Researcher: This site on thioredoxin 2 from Pasteurellaceae mixes greasy side chains with charged and polar ones. How can an antibody cover the former while giving the latter hydrogen-bond partners?

The target: MTDFPYIRDLNEHNLNEILQLSQASPLVITFYAPSHADSVAFVKTLEDYANQYQGQFVLAKVDCEKEQMVAAQFLIQALPTTYLFKEGQALDAFQGALEQATLQQRLSVILPKEEEIKFNQALDLLQVENYEQALPLLKEAWELSNQKIAILPCSMRKLISP

The starting antibody Fv: VH: EVQLVESGGGLVQPGGSLRLSCVASGFNPLLFTMNWVRQAPGKGLEWLSYISQNGSRTYYADSVKGRFTISRDNAKNSMYLQMNSLRAEDTAVYYCVRIGPPMEGEDASDISISWGQGTLVTVSS VL: DIVMTQSPLSLPVTPGEPASISCRSSQSLLSNGYNFLDWYLQKPGQSPQLLIYLASNRASGVPDRFSGSGSGTDFTLKISRVEAEDVGVYYCMQHLNLLTFGQGTRLEIK

This is the structural model for those sequences.
């Protein structure tokens, strides 16, 4: 297991490393400028979402006043501009700040489903043998998936069955 | 400025081989899938091949499967089409086409999709 | 494979009159709030040029007499007043799953 800070400053030196993170974790790249107040406000909104989701996606921030080459590579024509990645694919992109309800809907394309989140939390607890806290999460994940989590080992399925 | 430039076309005999190149500039290659599309003289547009952003997935039209191989080198921002066992029916203008994430908005068309200018391949005795 | 069907395949038009081209897909092209359907014009001797992307968005530099509409499986390109420079072959293309083109509609001045 590799610990990453899930809020990153993106520059020309780490660009490809950060893009490759989208193979394992959803990635949000947002372009802003310190002199553009609306883009700064939107970055803060995205930071709040990244913290709310506790690293279930990586937020990469690009300061276009410092990183003009990166902004050019992403064809930035307006601020803010945001790209959404999952499994190595750019699935969506948008210009401008979005209100919370619209932003949540757009992010849902790349975010893990609730049952996947609970399953991953349970796996982390199982790695440290905390079965007492892992079991409720496994049961919640199984119920939310309508009992379709087929990747559980058979011994673990016995643990979460009534 | 976004640019896609095909090269490597020319005259080749039936049964021969040719390698097309598409050199891109003005964008990060990991944003885009790349495709080859051709148009035979007097005919419509025909999709030939696809390669994913990191090169891990490839697909081919039945008309070229087994004879053509798509590849990309993201360090050079380049895509290639290796064409083997060429036939007269492969005579066409060949285009590279990049496809990015969907984006609506003012002047967002270049982010979504763009085409090169084309390179002519002639297969003739 | 997603099959794209254009109609008409030949469209003679009097200058100044409207024109309309239909494109139908074998599967819905609507995904995640987008219709993955573009329109192209290929003028004689030229490569295809983008007119409309994502069903209804005009590409940069395209005159406002061109408009696209439709959703799901049925799409329409309209030219409100045809000009001589609009002569060429019009293609629809889907890019939801790989790429597939319509057969083309040849627009000619009669």
């Amino acid at each position: 297991m590799t610990d990453f800070p899930y809020i990153r400053d993106l520059n020309e030196h780490n660009l490809n490393e950060i893009l490759q993170l989208s193979q394992a974790s959803p990635l949000v790249i947002t372009f802003y400028a310190p002199s553009h107040a609306d883009s700064v406000a939107f970055v803060k909104t995205l930071e709040d979402y990244a913290n709310q989701y506790q690293g279930q996606f990586v937020l990469a921030k690009v300061d276009c006043e410092k990183e003009q080459m990166v902004a050019a590579q992403f064809l930035i024509q307006a601020l803010p501009t945001t790209y959404l990645f999952k499994e190595g694919q750019a699935l969506d992109a948008f210009q401008g700040a979005l209100e919370q309800a619209t932003l949540q809907q757009r992010l849902s394309v790349i975010l893990p489903k609730e049952e996947e989140i609970k399953f991953n939390q349970a796996l982390d607890l199982l790695q440290v043998e905390n079965y007492e806290q892992a079991l409720p999460l496994l049961k919640e994940a199984w119920e939310l998936s309508n009992q379709k989590i087929a990747i559980l080992p058979c011994s673990m399925r016995k643990l979460i069955s009534p | 400025e976004v640019q896609l430039v095909e090269s490597g076309g020319g005259l080749v005999q039936p049964g021969g081989s040719l390698r097309l190149s598409c050199v891109a500039s003005g964008f990060n290659p990991l944003l885009f899938t790349m495709n080859w599309v051709r148009q035979a003289p007097g005919k419509g547009l025909e999709w030939l091949s696809y390669i994913s952003q990191n090169g891990s997935r490839t697909y081919y039209a039945d008309s070229v499967k087994g004879r053509f191989t798509i590849s990309r080198d993201n360090a050079k921002n380049s895509m290639y089409l290796q064409m083997n066992s060429l036939r007269a029916e492969d005579t066409a203008v060949y285009y590279c086409v990049r496809i990015g994430p969907p984006m609506e908005g003012e002047d967002a068309s270049d982010i979504s999709i763009s085409w090169g200018q084309g390179t002519l391949v002639t297969v003739s005795s | 494979d997603i099959v794209m069907t254009q109609s008409p395949l030949s469209l003679p038009v009097t200058p100044g009159e409207p024109a309309s081209i239909s494109c139908r897909s074998s599967q819905s092209l609507l995904s995640n709030g987008y219709n993955f359907l573009d329109w192209y014009l290929q003028k004689p001797g030229q490569s295809p040029q983008l007119l409309i992307y994502l069903a209804s968005n005009r590409a940069s530099g395209v005159p406002d007499r061109f408009s696209g509409s439709g959703s799901g499986t049925d799409f329409t390109l309209k030219i409100s007043r045809v000009e001589a420079e609009d002569v060429g072959v019009y293609y629809c293309m889907q890019h939801l799953n790989l790429l597939t083109f319509g057969q083309g509609t040849r627009l000619e001045i009669k």

Modeller: All structures and outcomes here are computed predictions, with nothing measured. Numbering is sequential along each chain. Antibody residues are marked heavy or light, and all others are the target's.

Researcher: The first step is heavy Pro102Tyr with light Tyr34His. The CDR-H3 proline rests on Asp92 and makes a backbone hydrogen bond with Ala93. The CDR-L1 tyrosine hydrogen-bonds to Asp92 and Arg106.

Modeller: It comes out behind in the prediction. Both replacements only graze the target, and those bonds disappear. Proline may hold the loop in shape, and histidine may lack the reach.

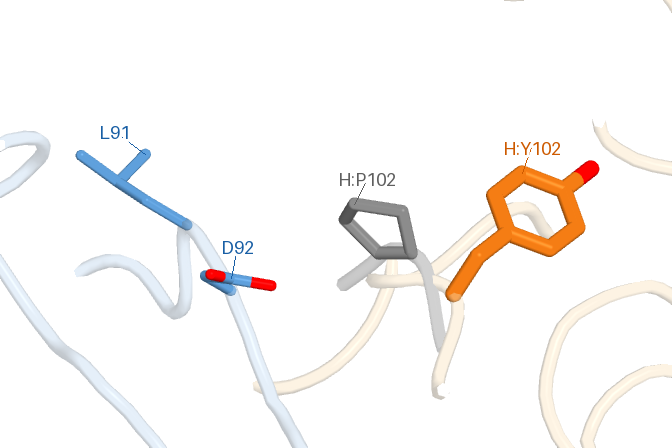
Heavy Pro102Tyr near Leu91 and Asp92, with the old side chain gray, the new orange and the target's residues blue. Each close-up shows one of several predicted models, with close polar atoms joined by dashes; the text follows the consensus of the predictions, so the two can differ.

Researcher: What about heavy Leu31Tyr and Asp107Ser? The CDR-H1 leucine sits against Phe74, Tyr83 and Phe85, while the CDR-H3 aspartate brushes Gln77.

Modeller: That falls far behind, with no reliable pose. Tyrosine may crowd the aromatic patch, though either change could be responsible.

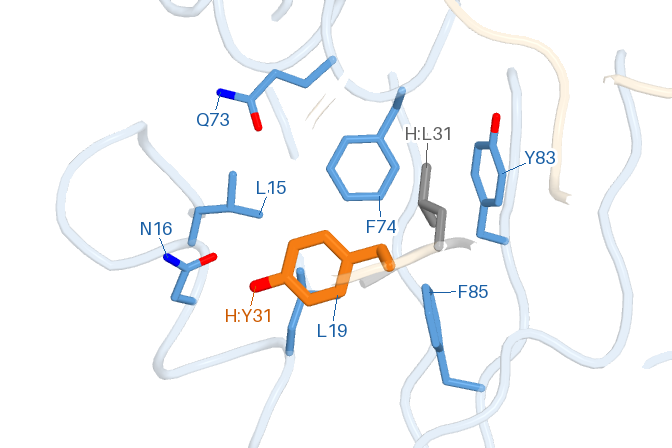
Heavy Leu31Tyr on the parent's pose, near Phe74, Tyr83 and Phe85.

Researcher: And heavy Pro101Val with Met103Ile? The proline contacts Tyr83, Ala90, Asp92 and Ala93; the methionine lies along Ala93, Phe94 and Gln95.

Modeller: They come out level, so the parent sequence stays. Valine keeps proline's partners, isoleucine retains only Ala93, and heavy Leu31 and Pro102 lose some packing. These compact hydrophobic replacements seem tolerated.

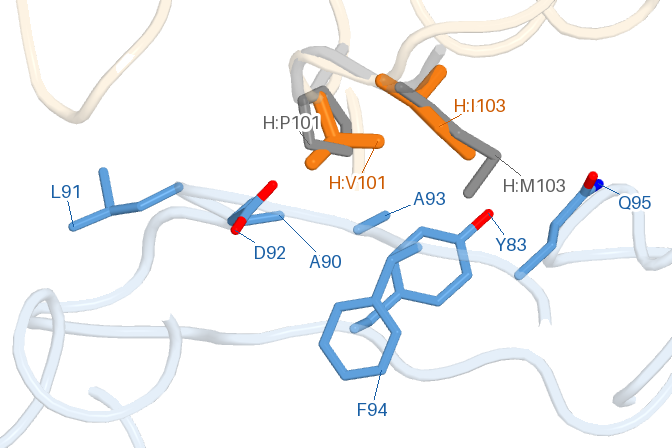
Heavy Pro101Val and Met103Ile beside Tyr83 and Ala90 through Gln95.

Researcher: Next come heavy Gly26Ala and Leu31Asp, plus light Asn32Phe. The glycine skims Ala72, Gln73 and Leu75, the leucine meets its aromatic patch, and the asparagine leans on Val109.

Modeller: The prediction puts this far behind and cannot place it confidently. Burying a charge among aromatic rings is costly, which makes the aspartate a plausible culprit.

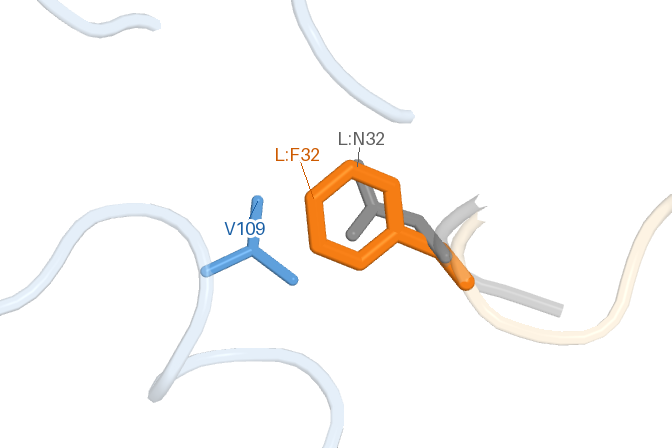
Light Asn32Phe on the parent's pose, beside Val109.

Researcher: Suppose heavy Asp107Trp, at the glancing Gln77 contact, accompanies light Tyr34Trp, at the bonds to Asp92 and Arg106?

Modeller: It comes out far behind, without a dependable pose. Both changes add bulk, and tryptophan lacks the hydroxyl that probably links that charged pair.

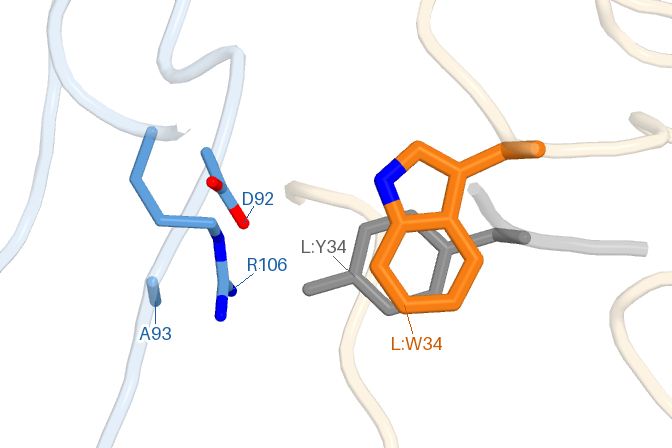
Light Tyr34Trp near Asp92, Ala93 and Arg106.

Researcher: Take heavy Leu31Arg and Asn54Phe with light Tyr34Met. The leucine covers the aromatics, the CDR-H2 asparagine grazes Gln23, and the tyrosine bonds to the charged pair.

Modeller: This trails by a wide margin, its placement uncertain. Putting charge on the greasy patch and removing the hydroxyl could both hurt.

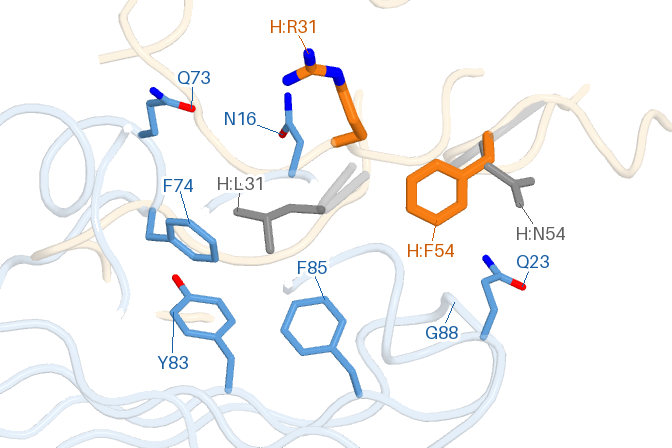
Heavy Leu31Arg and Asn54Phe on the parent's pose, near Gln23, Phe74, Tyr83 and Phe85.

Researcher: How about heavy Asn28His and Gln53Ser? The CDR-H1 asparagine packs against and hydrogen-bonds to Gln73, including backbone to backbone. The CDR-H2 glutamine touches Gln89.

Modeller: The pair comes out ahead and becomes the parent sequence. Histidine keeps the backbone bond, reaches Leu15 and Leu19, and hydrogen-bonds to Asn16. Serine bonds to Gly88's backbone, and heavy Arg57 to Gln89. A ring with polar nitrogens seems suited to this mixed helical surface, though either change may contribute.

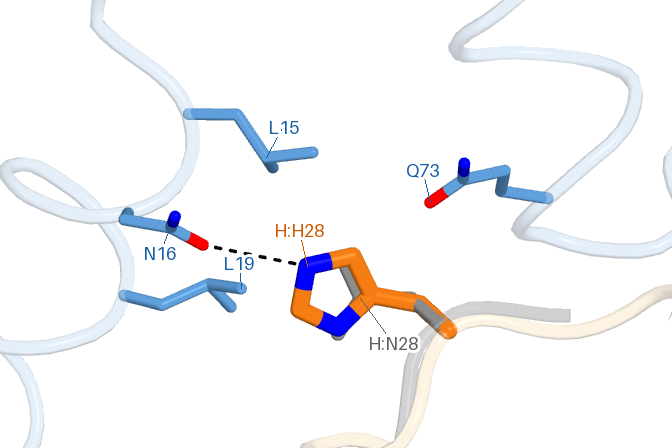
Heavy Asn28His among Leu15, Asn16, Leu19 and Gln73.

Researcher: Now heavy Phe32Tyr, Ile111Thr and Ser112Asn. The phenylalanine skims Leu75, the isoleucine presses against it, and the serine has no lasting contact.

Modeller: This comes out ahead, and all three join the parent sequence. The contacts don't explain why: threonine merely brushes Leu75 and Tyr83, the other two make no stable contact, and heavy Arg57 loses its bond.

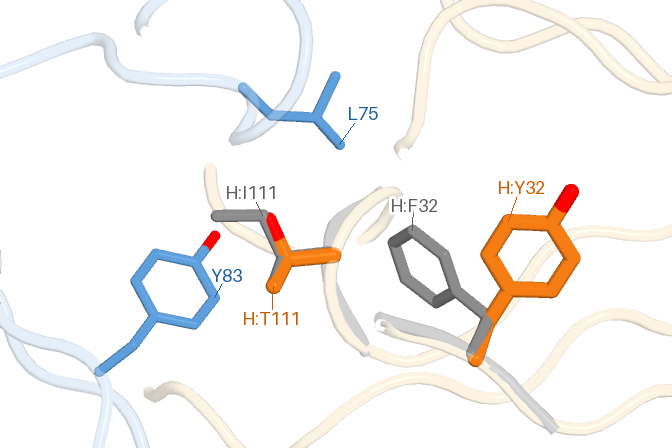
Heavy Ile111Thr and Phe32Tyr near Leu75 and Tyr83.

Researcher: What follows from heavy His28Val, Tyr50Lys and Asn54Lys? The histidine spans Leu15, Asn16, Leu19 and Gln73; the others graze Gln89 and Gln23, respectively.

Modeller: The design drops far behind. Valine keeps the Gln73 backbone bond and touches Phe74 but loses Leu15, Asn16 and Leu19, a likely cost. Heavy Lys50 finds no partner, heavy Lys54 rests on Gln23, and heavy Pro102 leaves Leu91.

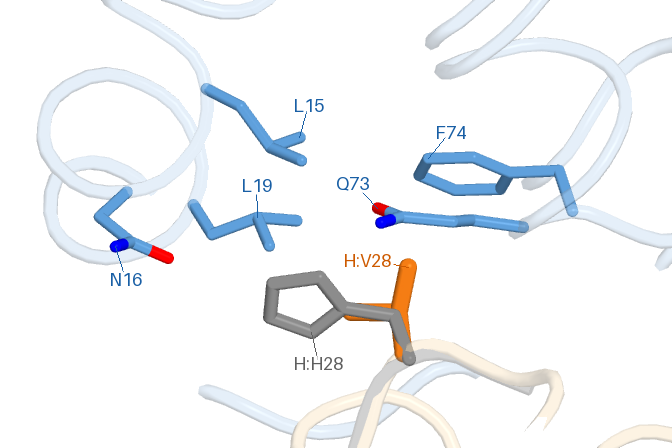
Heavy His28Val near Leu15, Asn16, Leu19, Gln73 and Phe74.

Researcher: And heavy His28Asn, reverting that same histidine, with light Phe36Leu, where the phenylalanine has no regular target contact?

Modeller: It lands far behind in the prediction. Asparagine engages only Gln73, the leucine stays off the target, and heavy Pro102 and light Tyr34 lose packing on Asp92. Histidine's wider reach probably matters, although the light change could disturb neighboring loops.

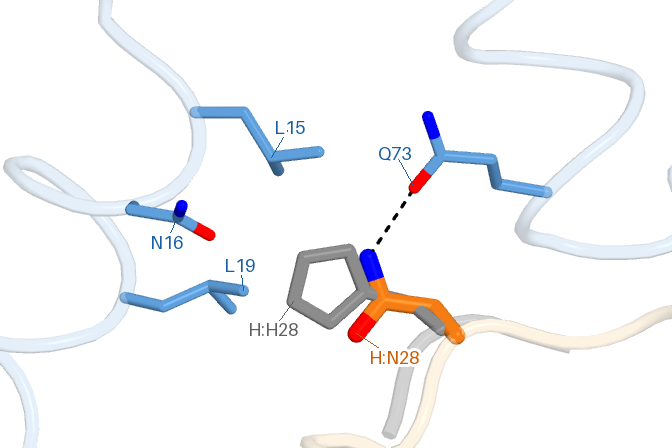
Heavy His28Asn beside Leu15, Asn16, Leu19 and Gln73.

Researcher: Consider heavy Leu31Asp, Pro102Phe and Asp107Glu. The leucine now contacts Phe74 and Phe85, the proline Leu91, Asp92 and Ala93's backbone, and the aspartate brushes Gln77.

Modeller: Far behind, with no trustworthy pose. A buried charge or a less rigid CDR-H3 might explain it.

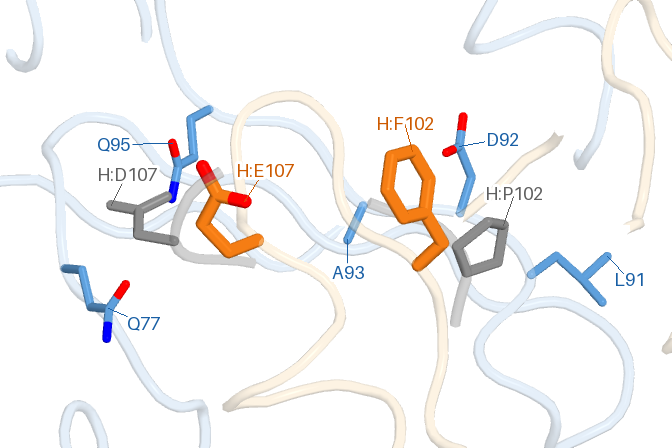
Heavy Pro102Phe and Asp107Glu on the parent's pose, near Gln77, Leu91, Asp92 and Ala93.

Researcher: What of heavy Phe27Tyr and Pro101Phe? The CDR-H1 phenylalanine lies on Phe74 and Leu75, the proline on Tyr83, Ala90, Asp92 and Ala93.

Modeller: They come out behind. The new phenylalanine adds Leu91, and hydrogen bonds to Gly88 and Gln95 appear elsewhere. But the tyrosine loses Phe74, and heavy His28 loses Leu15 and Asn16. Extra bulk in CDR-H3 may shift CDR-H1 off its seat.

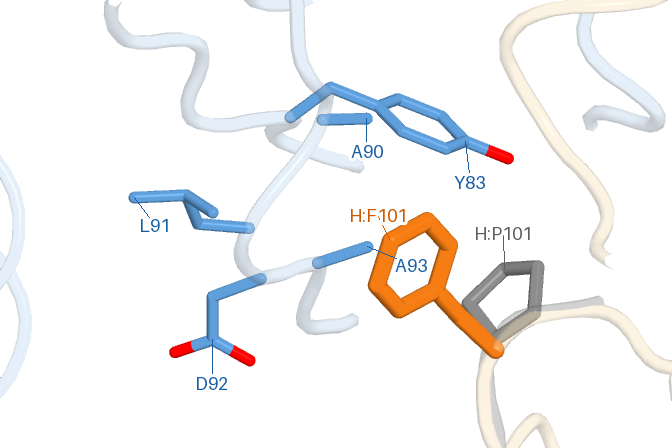
Heavy Pro101Phe near Tyr83 and Ala90 through Ala93, with the old binder laid onto the new pose.

Researcher: Then heavy Leu31Tyr with Ser53Ile? The leucine contacts Phe74 and Phe85, and the serine now just skims Gly88.

Modeller: The prediction leaves it far behind, with no convincing placement. Both residues grow, so crowding is plausible.

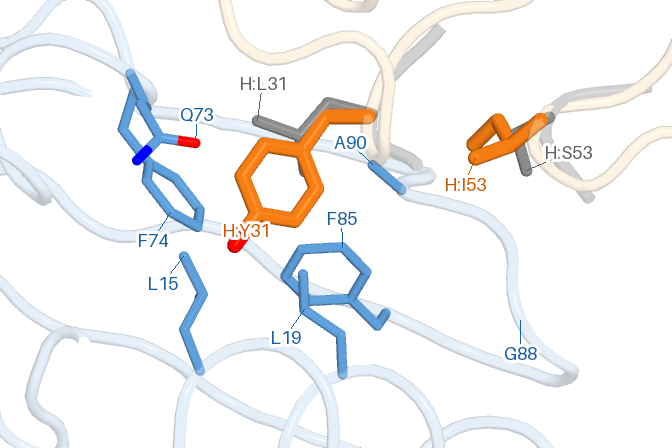
Heavy Leu31Tyr and Ser53Ile on the parent's pose, near Phe74, Phe85 and Gly88.

Researcher: How does heavy Phe27Tyr fare with Leu31Val? Both old residues touch Phe74, the phenylalanine also Leu75 and the leucine Phe85.

Modeller: It comes out about even, and the parent sequence stands. Tyrosine keeps both contacts and hydrogen-bonds to Tyr83, while valine meets Phe74 and Tyr83. Staying small and nonpolar apparently suits heavy position 31.

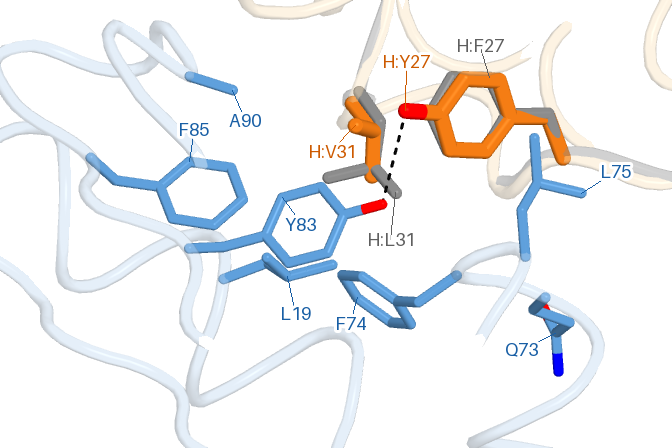
Heavy Leu31Val and Phe27Tyr near Phe74, Leu75, Tyr83 and Phe85.

Researcher: And light Asn32Ser with Tyr34Phe? The asparagine rests on Val109, and the tyrosine bonds to Asp92 and Arg106.

Modeller: That comes out behind. Serine hardly reaches Val109. Phenylalanine still lies against Asp92 but makes neither hydrogen bond, suggesting the hydroxyl matters.

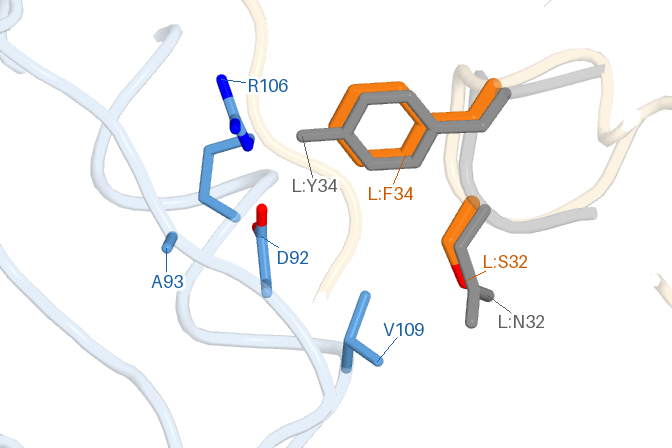
Light Tyr34Phe and Asn32Ser near Asp92, Arg106 and Val109.

Researcher: Which design is best overall?

Modeller: The one carrying heavy Asn28His, Phe32Tyr, Gln53Ser, Ile111Thr and Ser112Asn. It comes out far ahead of the start, with a confidently predicted interface.

Its sequence: VH: EVQLVESGGGLVQPGGSLRLSCVASGFHPLLYTMNWVRQAPGKGLEWLSYISSNGSRTYYADSVKGRFTISRDNAKNSMYLQMNSLRAEDTAVYYCVRIGPPMEGEDASDTNISWGQGTLVTVSS VL: DIVMTQSPLSLPVTPGEPASISCRSSQSLLSNGYNFLDWYLQKPGQSPQLLIYLASNRASGVPDRFSGSGSGTDFTLKISRVEAEDVGVYYCMQHLNLLTFGQGTRLEIK

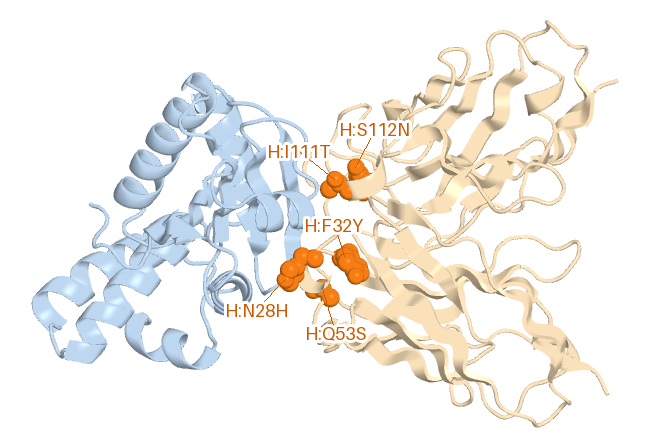
The final complex, with the target pale blue, the binder pale orange and side chains differing from the start as orange spheres.

Researcher: So what does this target want?

Modeller: No change is tested alone, so these are inferences. In CDR-H1, the predictions favor an aromatic at heavy 27 over Phe74 and Leu75, histidine at heavy 28 reaching Leu15, Asn16 and Leu19, and leucine or valine at heavy 31 on the aromatic patch.

Along the target's strand, they favor proline or valine at heavy 101, proline at heavy 102 with its backbone bond to Ala93, and methionine or isoleucine at heavy 103. Light Tyr34 supplies a hydroxyl for Asp92 and Arg106. They disfavor charge or tyrosine at heavy 31, aromatic rings at heavy 101 and 102, and loss of that hydroxyl.